The target is a PTS EIIA type-2 domain-containing protein from Nitrobacter vulgaris, and the sequence used here may be one domain of it. The site is a surface of helices, loops and a little strand, mixing small hydrophobic side chains with charged and polar ones.

Target sequence: MQLADYLSEENTLVDVQASTKTDLLSNLCARAAVAASSDEKTVSCEILKREGLGSTGVGGGVAIPHARIPGLKSAFGVLARLQKPIDFEAIDGEPVDIVFLLLLPTATSGEHLNVLAAVARRLRNAEALQALRQAQDGAAFHSAMVA

The binder is an antibody Fv, with each chain numbered sequentially. Binder residues carry the prefix VH or VL, and residues without a prefix belong to the target.

Starting design: VH: EVKLHQSGAELVNPGASVKISCKAPGYNILKFSVEWVKQRPGHGLEWIGEIWAQLGNTNYNEKFKDKATFTADTSSNTAYMQLSSLTSDDSAVYYCAKIEPGYWGQGTTVTVSS VL: DIELTQSPSSMYASLGERVTITCKASQDINNEVNWFQQKPGKSPKTLIYHAKKLADGVPSRFSGSGSGQDYSLIISSLEFEDMGIYYCLQYYDVTMTFGGGTKLELK

Computed backbone of the complex, before any changes:
Amino acid sequence: MQLADYLSEENTLVDVQASTKTDLLSNLCARAAVAASSDEKTVSCEILKREGLGSTGVGGGVAIPHARIPGLKSAFGVLARLQKPIDFEAIDGEPVDIVFLLLLPTATSGEHLNVLAAVARRLRNAEALQALRQAQDGAAFHSAMVA
Amino acid sequence: EVKLHQSGAELVNPGASVKISCKAPGYNILKFSVEWVKQRPGHGLEWIGEIWAQLGNTNYNEKFKDKATFTADTSSNTAYMQLSSLTSDDSAVYYCAKIEPGYWGQGTTVTVSS
Amino acid sequence: DIELTQSPSSMYASLGERVTITCKASQDINNEVNWFQQKPGKSPKTLIYHAKKLADGVPSRFSGSGSGQDYSLIISSLEFEDMGIYYCLQYYDVTMTFGGGTKLELK
């Protein structure tokens, strides 16, 4: 499993500004839709629908908003570090500064591929989180996630 | 200290199903991925898979994806593993676990009668 | 799948001896390795998590070291209660795997 197959450096964003969870998700969905050549309304609708079932803020300042997107051919990620942590309704009650937006195809065809699990495992790694938070630019930020 | 508590031993007939529970008293099961592990004498340990209820994520070892099904019940703070179509090869001790900082349940012995 | 090779598969050691058990991964696992002990008829007990962090209630004579593909569990001075089987596991990959175990017996 190589996360670099699902997250290009172009889609790693440092010092993202957002005041609310809704504003952040709208921004990330718009960027992901353009980058993945997907319909922005569809992406936003599926992400908000999934998030409405329960926050993907998993604790430790991390959230993984995700959804299956009709018509998407392969998994696609956008990773953001927020300039100021925001309330994401995370399960531990703490604000979130690291957000990985993950778009998934509706068809399940990969043998051992569970991209959501791989992202979740990486973002629970304390050394990885430290490197993500200390990254000086997008290249370092991308390398901290995919190395 | 977090402790994981599992349901008791099961003696079942071939072809039946069994459902094993795992609880984390005093802690929210939604906050972590619950791992399931099989141990047979002479066969070592095998990871069956995991469920992270907060994410709605299940992840199965390919070897077990037609054997095991994971669920969780937030109202009872309980994770479950169901094993189906049992054979003698399924006789084992089954553990639930949390990987960091590394907690294990006490184990549930499943015995499939011949 | 990431293969974990433990060495030795079994060993004898004397009380007070320094014991080292190794776990070699088939690829870099970025410190995502745990060590646990299992005594006959008992559930596993985690000793070390995330390569080097001592689990709660575990004596300080236990330590972990290593990086990349090569990890070790060290018992600085063997005690009688340290006999049992020691395992490593990796959780770096989406499919978790276990080492084959190291049986530690009193000489």
């Amino acid at each position: 499993m190589q996360l670099a197959d699902y997250l290009s450096e172009e889609n790693t964003l440092v010092d993202v500004q957002a005041s609310t969870k809704t504003d952040l998700l709208s921004n990330l969905c718009a960027r992901a839709a353009v980058a993945a050549s997907s319909d922005e309304k569809t992406v936003s609708c599926e992400i908000l629908k999934r998030e409405g079932l329960g926050s993907t803020g998993v604790g430790g300042g991390v959230a993984i908003p995700h959804a299956r997107i009709p018509g998407l051919k392969s998994a696609f990620g956008v990773l953001a570090r927020l300039q100021k942590p925001i309330d994401f309704e995370a399960i531990d009650g703490e604000p979130v500064d690291i957000v990985f937006l993950l778009l998934l195809p509706t068809a399940t065809s990969g043998e051992h591929l569970n991209v959501l699990a791989a992202v979740a495992r990486r973002l629970r790694n304390a050394e990885a989180l430290q490197a993500l938070r200390q990254a000086q630019d997008g290249a370092a930020f991308h390398s901290a996630m995919v190395a | 200290e977090v402790k994981l508590h599992q349901s008791g031993a099961e003696l079942v007939n071939p072809g039946a199903s069994v459902k094993i529970s795992c609880k984390a008293p005093g802690y929210n099961i939604l906050k972590f991925s619950v791992e399931w592990v099989k141990q047979r004498p002479g066969h070592g340990l095998e990871w069956i898979g995991e469920i992270w209820a907060q994410l709605g994520n299940t992840n199965y070892n390919e070897k077990f994806k037609d054997k095991a099904t994971f669920t969780a019940d937030t109202s009872s703070n309980t994770a479950y593993m169901q094993l189906s179509s049992l054979t003698s090869d399924d006789s084992a001790v089954y553990y639930c676990a949390k990987i960091e900082p590394g907690y294990w349940g006490q184990g549930t012995t499943v015995t499939v009668s011949s | 799948d990431i293969e974990l090779t433990q060495s030795p598969s079994s060993m004898y050691a004397s009380l007070g001896e320094r014991v080292t058990i190794t776990c070699k991964a088939s690829q870099d696992i970025n410190n995502e390795v745990n060590w646990f002990q299992q005594k006959p008829g008992k559930s596993p007990k985690t000793l070390i998590y995330h390569a080097k962090k001592l689990a709660d209630g575990v004596p300080s004579r236990f330590s972990g070291s290593g990086s990349g593909q090569d990890y070790s569990l060290i018992i600085s001075s063997l005690e009688f209660e340290d006999m049992g089987i020691y395992y490593c596991l990796q959780y770096y990959d989406v499919t978790m795997t276990f080492g084959g175990g190291t049986k530690l017996e009193l000489k």

Each variant makes one substitution in the running best, initially the starting design, and is compared with it. No affinity has been measured: all structures and binding outcomes here are predictions.

## Variant 1: VH Asn59 to Arg

VH Asn59, in CDR-H2, rests against the target's Asn114 and Ala117. Changing it to Arg is predicted to weaken binding greatly, and the starting design stays. The variant has no reliably modelled pose. A long, positive side chain may fit poorly here, with the target's own Arg121 nearby.

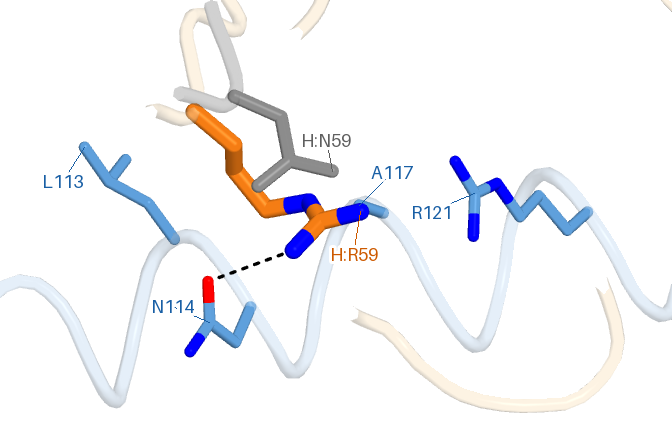
VH Asn59 to Arg near Asn114, Ala117 and Arg121, with the old side chain gray, the new one orange and target residues blue. Dashes in these pictures mark polar contacts in a single prediction; some don't hold up in repeat predictions, and the text doesn't count them.

## Variant 2: VH Leu55 to Arg

VH Leu55, also in CDR-H2, nestles against Val58, Ile64 and His66, and makes backbone hydrogen bonds with Arg50 and His66. Arg is predicted to diminish binding sharply and is discarded. No trustworthy pose emerges, but a plausible cause is the cost of burying a charge in a largely hydrophobic pocket.

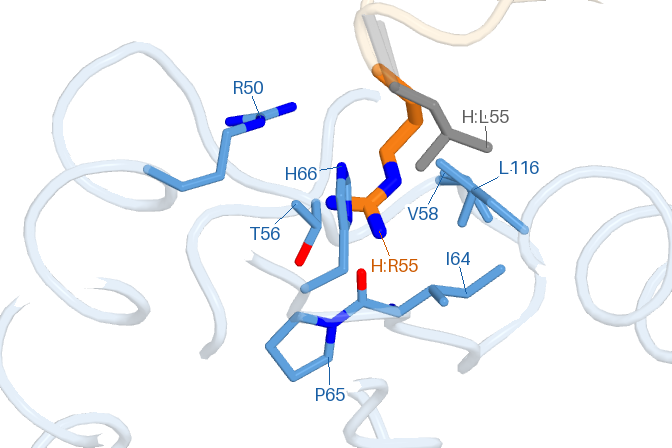
VH Leu55 to Arg, superposed on the earlier pose, with Arg50, Val58, Ile64 and His66.

## Variant 3: VH Leu55 to Ile

This substitution puts an isomer of leucine into the same pocket of Val58, Ile64 and His66. It is predicted to weaken binding severely, so leucine stays. VH Ile55 keeps only the backbone hydrogen bond to His66. Isoleucine branches closer to the backbone, which suggests that the pocket selects for shape as well as hydrophobicity.

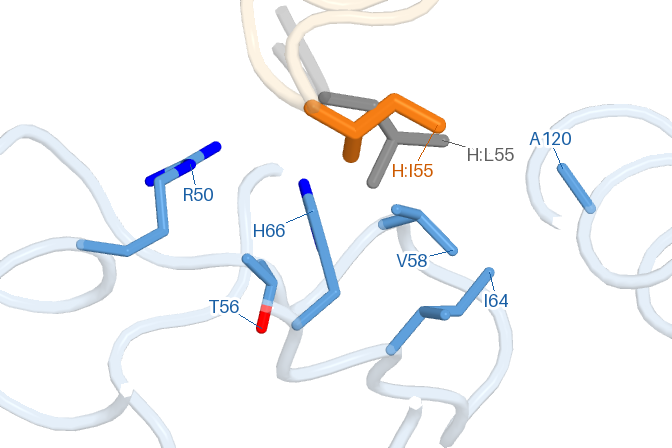
VH Leu55 to Ile beside Arg50, Val58, Ile64 and His66.

## Variant 4: VH Asn59 to Gln

Gln lengthens the amide side chain that lies against Asn114 and Ala117 by one methylene. Predicted binding diminishes steeply, and the substitution is dropped. VH Gln59 retains that packing and adds a hydrogen bond to the backbone of Leu113, but VH Asn57 loses touch with Leu116. Since Arg also fares poorly, extra length here may disturb the seating of the loop.

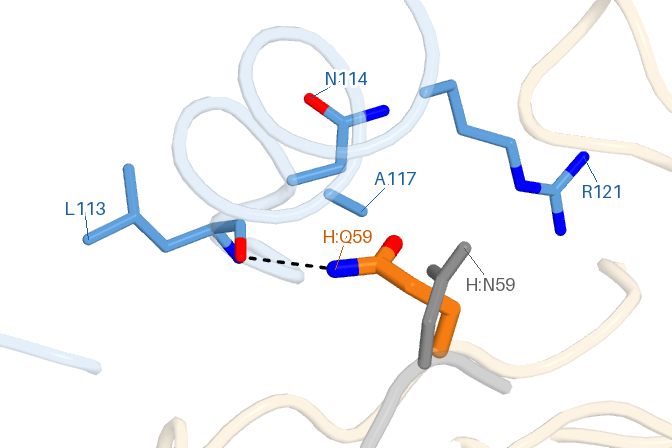
VH Asn59 to Gln with Leu113, Asn114 and Ala117.

## Variant 5: VH Trp52 to Phe

VH Trp52, in CDR-H2, lays its large ring against Val58 and Ala120. Phe is predicted to strengthen binding, and this variant becomes the running best. VH Phe52 keeps Val58 and gives up Ala120, while VH Leu55 gains contact with Thr56. The smaller ring probably lets the neighboring loop residues settle more comfortably.

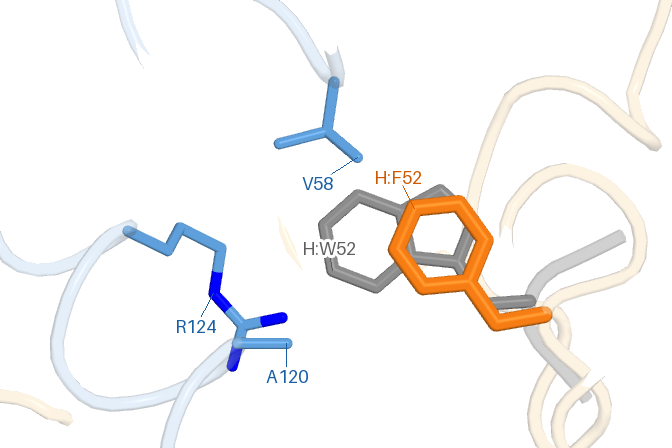
VH Trp52 to Phe near Val58, Ala120 and Arg124.

## Variant 6: VH Leu55 to Asn

VH Leu55 now touches Thr56, Val58 and His66, with its backbone still bonded to Arg50 and His66. With Asn, binding is predicted to weaken drastically, leaving the running best unchanged. The complex cannot be modelled with confidence. Asparagine resembles leucine in outline but is polar, so the pocket seems to need both leucine's shape and its hydrocarbon character.

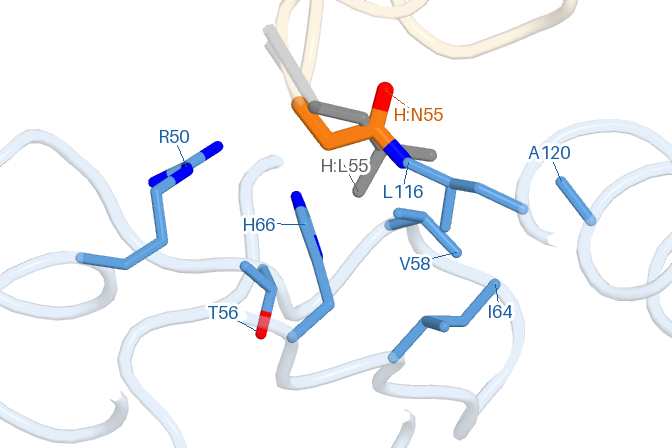
VH Leu55 to Asn among Arg50, Thr56, Val58 and His66.

## Variant 7: VH Asn57 to Asp

In the running best, VH Asn57 of CDR-H2 hydrogen-bonds to Asn114 and leans on Leu116. Asp is predicted to diminish binding greatly and is not kept. The same contacts persist, so they do not explain the result. One possibility is that a carboxylate pays heavily for shedding water beside the hydrophobic Leu116.

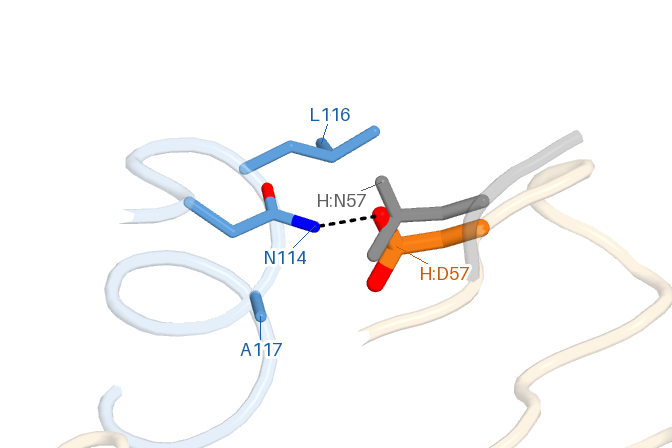
VH Asn57 to Asp next to Asn114, Leu116 and Ala117.

## Variant 8: VL Asn31 to Gln

VL Asn31, in CDR-L1, forms a hydrogen bond with Glu127. Gln is predicted to weaken binding, and asparagine remains. VL Gln31 only grazes Glu127, probably because the longer side chain carries its amide out of position for the bond.

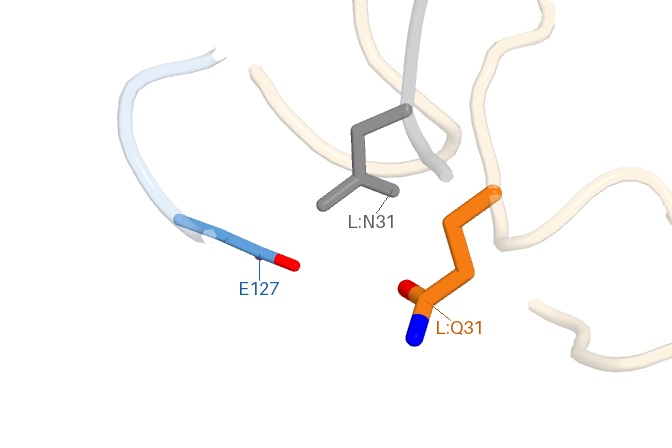
VL Asn31 to Gln opposite Glu127.

## Variant 9: VL Val94 to Arg

VL Val94, in CDR-L3, covers Ala117 and Ala118 and makes a backbone hydrogen bond with Arg121. A large loss of binding is predicted for Arg, which is set aside. The Fv adopts a different pose, in which VL Arg94 forms a salt bridge with Glu46 and a backbone hydrogen bond with Lys49. The original spot probably cannot accommodate a bulky cation so near Arg121.

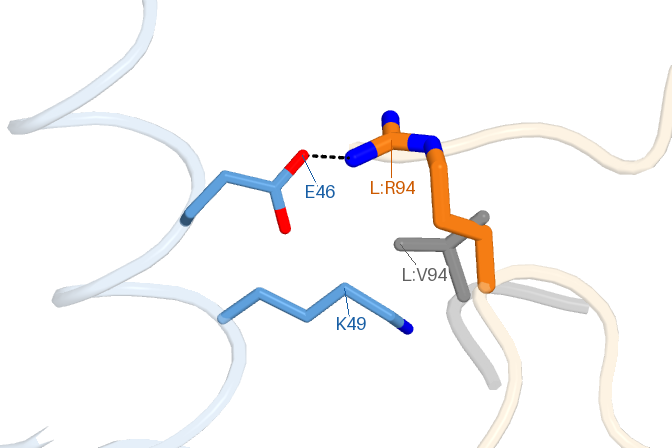
VL Val94 to Arg with Glu46 and Lys49, the old binder superposed on the variant's pose.

## Variant 10: VH Asn57 to Leu

Leu replaces the amide that bonds to Asn114 and touches Leu116. The substitution is predicted to boost binding and joins VH Phe52 in the running best. VH Leu57 packs against both Leu116 and Ala117. The bond to Asn114 disappears, as do the backbone bonds from VH Leu55 to Arg50 and from VL Val94 to Arg121. Covering this nonpolar patch apparently outweighs those losses.

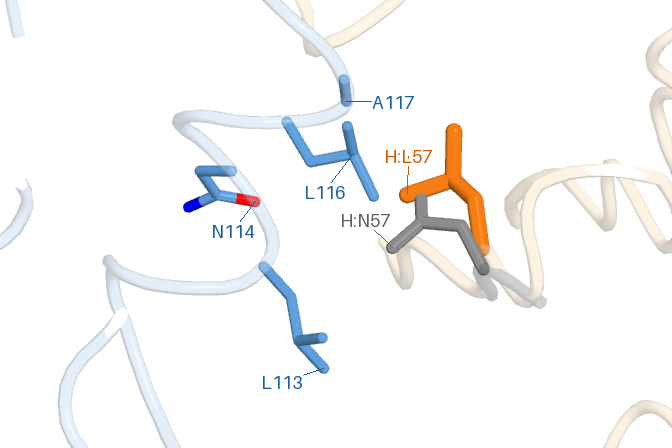
VH Asn57 to Leu beside Asn114, Leu116 and Ala117.

## Variant 11: VH Leu57 to Phe

Here an aromatic ring takes the place of the leucine lying on Leu116 and Ala117. Binding is predicted to diminish, so leucine is retained. VH Phe57 reaches Ala120 as well, and the backbone bonds of VH Leu55 to Arg50 and VL Val94 to Arg121 return. These gains do not account for the outcome; the rigid ring may simply fit the helix less well.

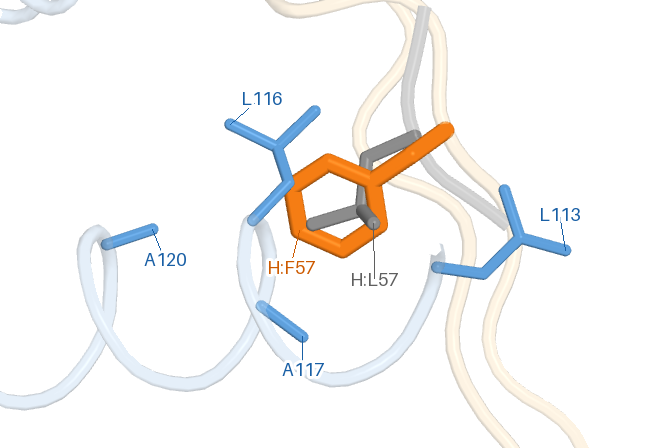
VH Leu57 to Phe against Leu116, Ala117 and Ala120.

## Variant 12: VH Leu57 to Ser

Ser puts a small, polar side chain where leucine spans Leu116 and Ala117. It is predicted to weaken binding and is not carried forward. VH Ser57 touches Leu116 alone. Taken together, the variants at this position suggest a preference for a medium-sized aliphatic side chain.

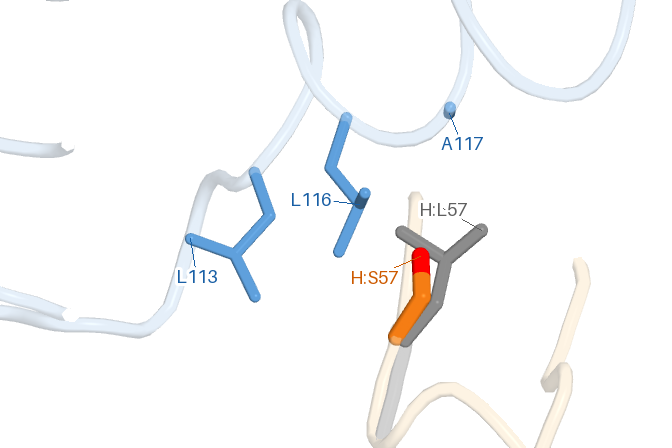
VH Leu57 to Ser near Leu113, Leu116 and Ala117.

## Variant 13: VL Glu32 to Asp

VL Glu32, in CDR-L1, hydrogen-bonds to Asn125 and also packs against it. Shortening it to Asp is predicted to strengthen binding, giving a new running best. VL Asp32 keeps the hydrogen bond without the packing. No added contact explains the gain, though a shorter side chain may give up less flexibility in making the same bond.

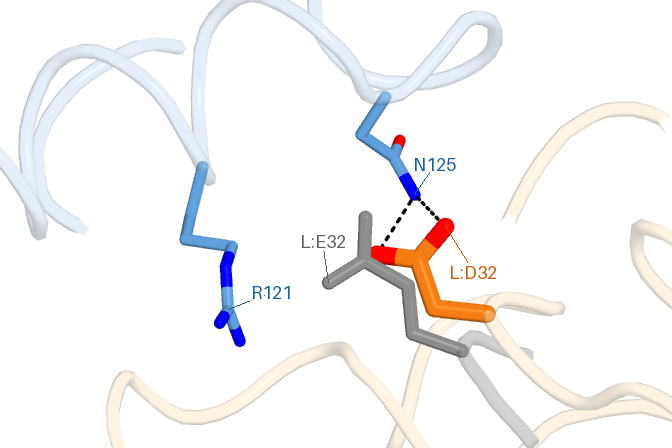
VL Glu32 to Asp with Arg121 and Asn125.

## Variant 14: VH Thr58 to Asn

VH Thr58, in CDR-H2, meets the target through a backbone hydrogen bond to Asn114. Asn leaves predicted binding essentially unchanged, and the running best stands. VH Asn58 makes no persistent contact with the target, which suggests that this bond contributes little.

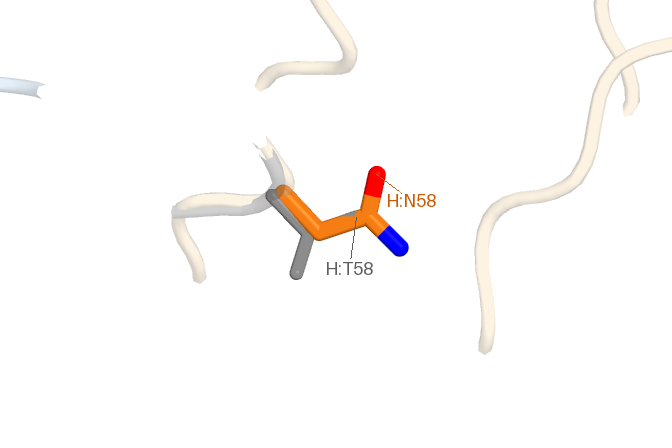
VH Thr58 to Asn, with no target residue close enough to be drawn.

## Variant 15: VH Phe32 to Asn

VH Phe32, in CDR-H1, only brushes Ile91. Asn is predicted to make no appreciable difference to binding, so phenylalanine stays. VH Asn32 and VH Ser33 both hydrogen-bond to Arg124, VH Phe52 touches Ala120, and VH Gln54 bonds to the backbone of Gly57. The new polar contacts may do little more than replace bonds to water.

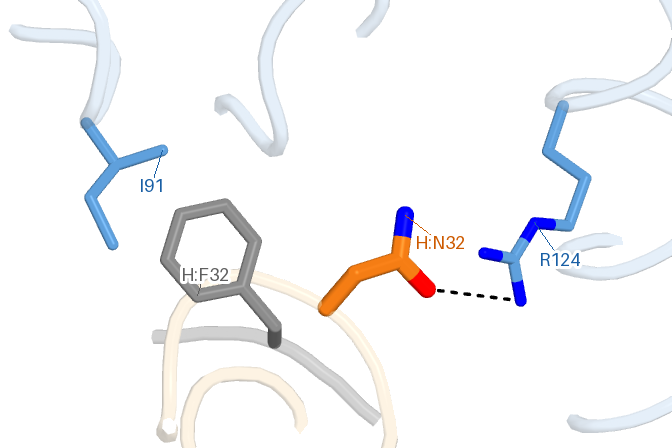
VH Phe32 to Asn near Ile91 and Arg124.

## Variant 16: VL Val94 to Thr

Thr swaps a methyl group for a hydroxyl in the valine that covers Ala117 and Ala118. Predicted binding holds about level, and valine is kept. VL Thr94 covers the same alanines, while VH Asn59 picks up contact with Asn114. Set beside the Arg variant, this suggests that a compact, uncharged side chain matters more than strict hydrophobicity.

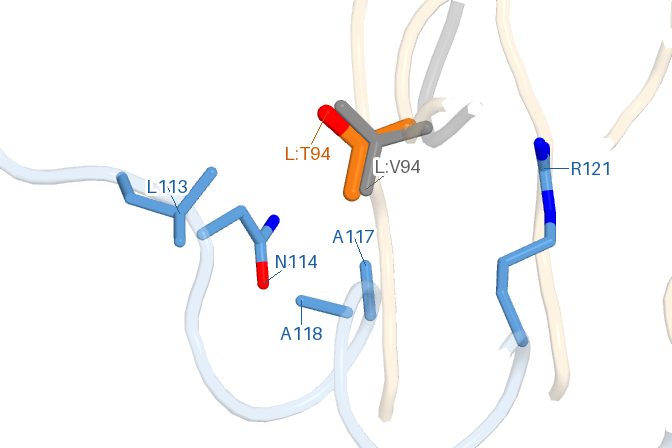
VL Val94 to Thr over Ala117, Ala118 and Arg121.

## Variant 17: VL Asn30 to Phe

VL Asn30, in CDR-L1, hydrogen-bonds to Asn125 through both its backbone and its side chain. Phe is predicted neither to boost nor to diminish binding noticeably, and is not adopted. VL Phe30 preserves the backbone bond, so the side-chain bond appears dispensable.

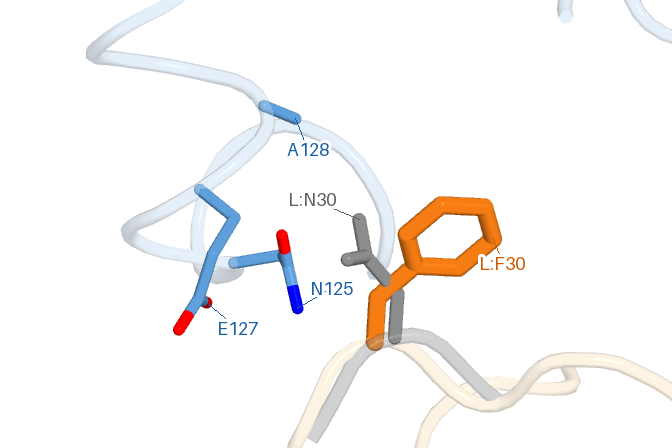
VL Asn30 to Phe beside Asn125, Glu127 and Ala128.

## The final design

The best design overall is variant 13, which combines VH Trp52 to Phe, VH Asn57 to Leu and VL Glu32 to Asp. It is predicted to bind much more strongly than the starting design, with a confidently modelled interface.

Final design: VH: EVKLHQSGAELVNPGASVKISCKAPGYNILKFSVEWVKQRPGHGLEWIGEIFAQLGLTNYNEKFKDKATFTADTSSNTAYMQLSSLTSDDSAVYYCAKIEPGYWGQGTTVTVSS VL: DIELTQSPSSMYASLGERVTITCKASQDINNDVNWFQQKPGKSPKTLIYHAKKLADGVPSRFSGSGSGQDYSLIISSLEFEDMGIYYCLQYYDVTMTFGGGTKLELK

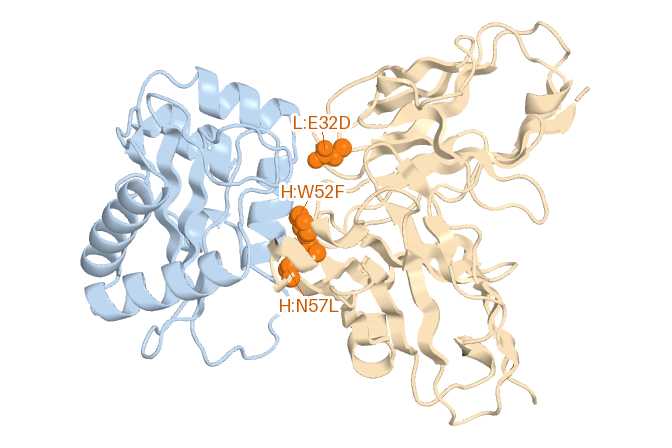
The final complex, with the target pale blue, the binder pale orange and the side chains that differ from the start as orange spheres.

## What this target wants from a binder

The predictions favor closely fitted hydrophobic side chains in CDR-H2. VH Leu55 fills the pocket at Thr56, Val58 and His66, where every replacement tried is very costly. VH Phe52 suits Val58 better than tryptophan does, and VH Leu57 is the preferred cover for Leu116 and Ala117. Nearby, the helix favors compact, uncharged partners: Asn at VH position 59, and Val or Thr at VL position 94.

The polar part of the site favors short side chains, with VL Asp32 bonding to Asn125 and VL Asn31 to Glu127. In the final model, Arg121 forms salt bridges with VH Glu35 and VH Glu50 and backbone hydrogen bonds with VL Tyr91 and VL Asp93. VH Gln54 engages Arg50, Ser55 and Ile91, VL Tyr92 meets Arg122, and VL His50 meets Glu127, although none of these binder positions is tested by substitution. VH positions 32 and 58 and VL position 30 each tolerate the one change tried.

The predictions argue against arginine at VH positions 55 and 59 or VL position 94, against aspartate beside Leu116, and against lengthening VH Asn59 or VL Asn31. Throughout, they favor a side chain of the appropriate size and polarity over one that merely adds contacts.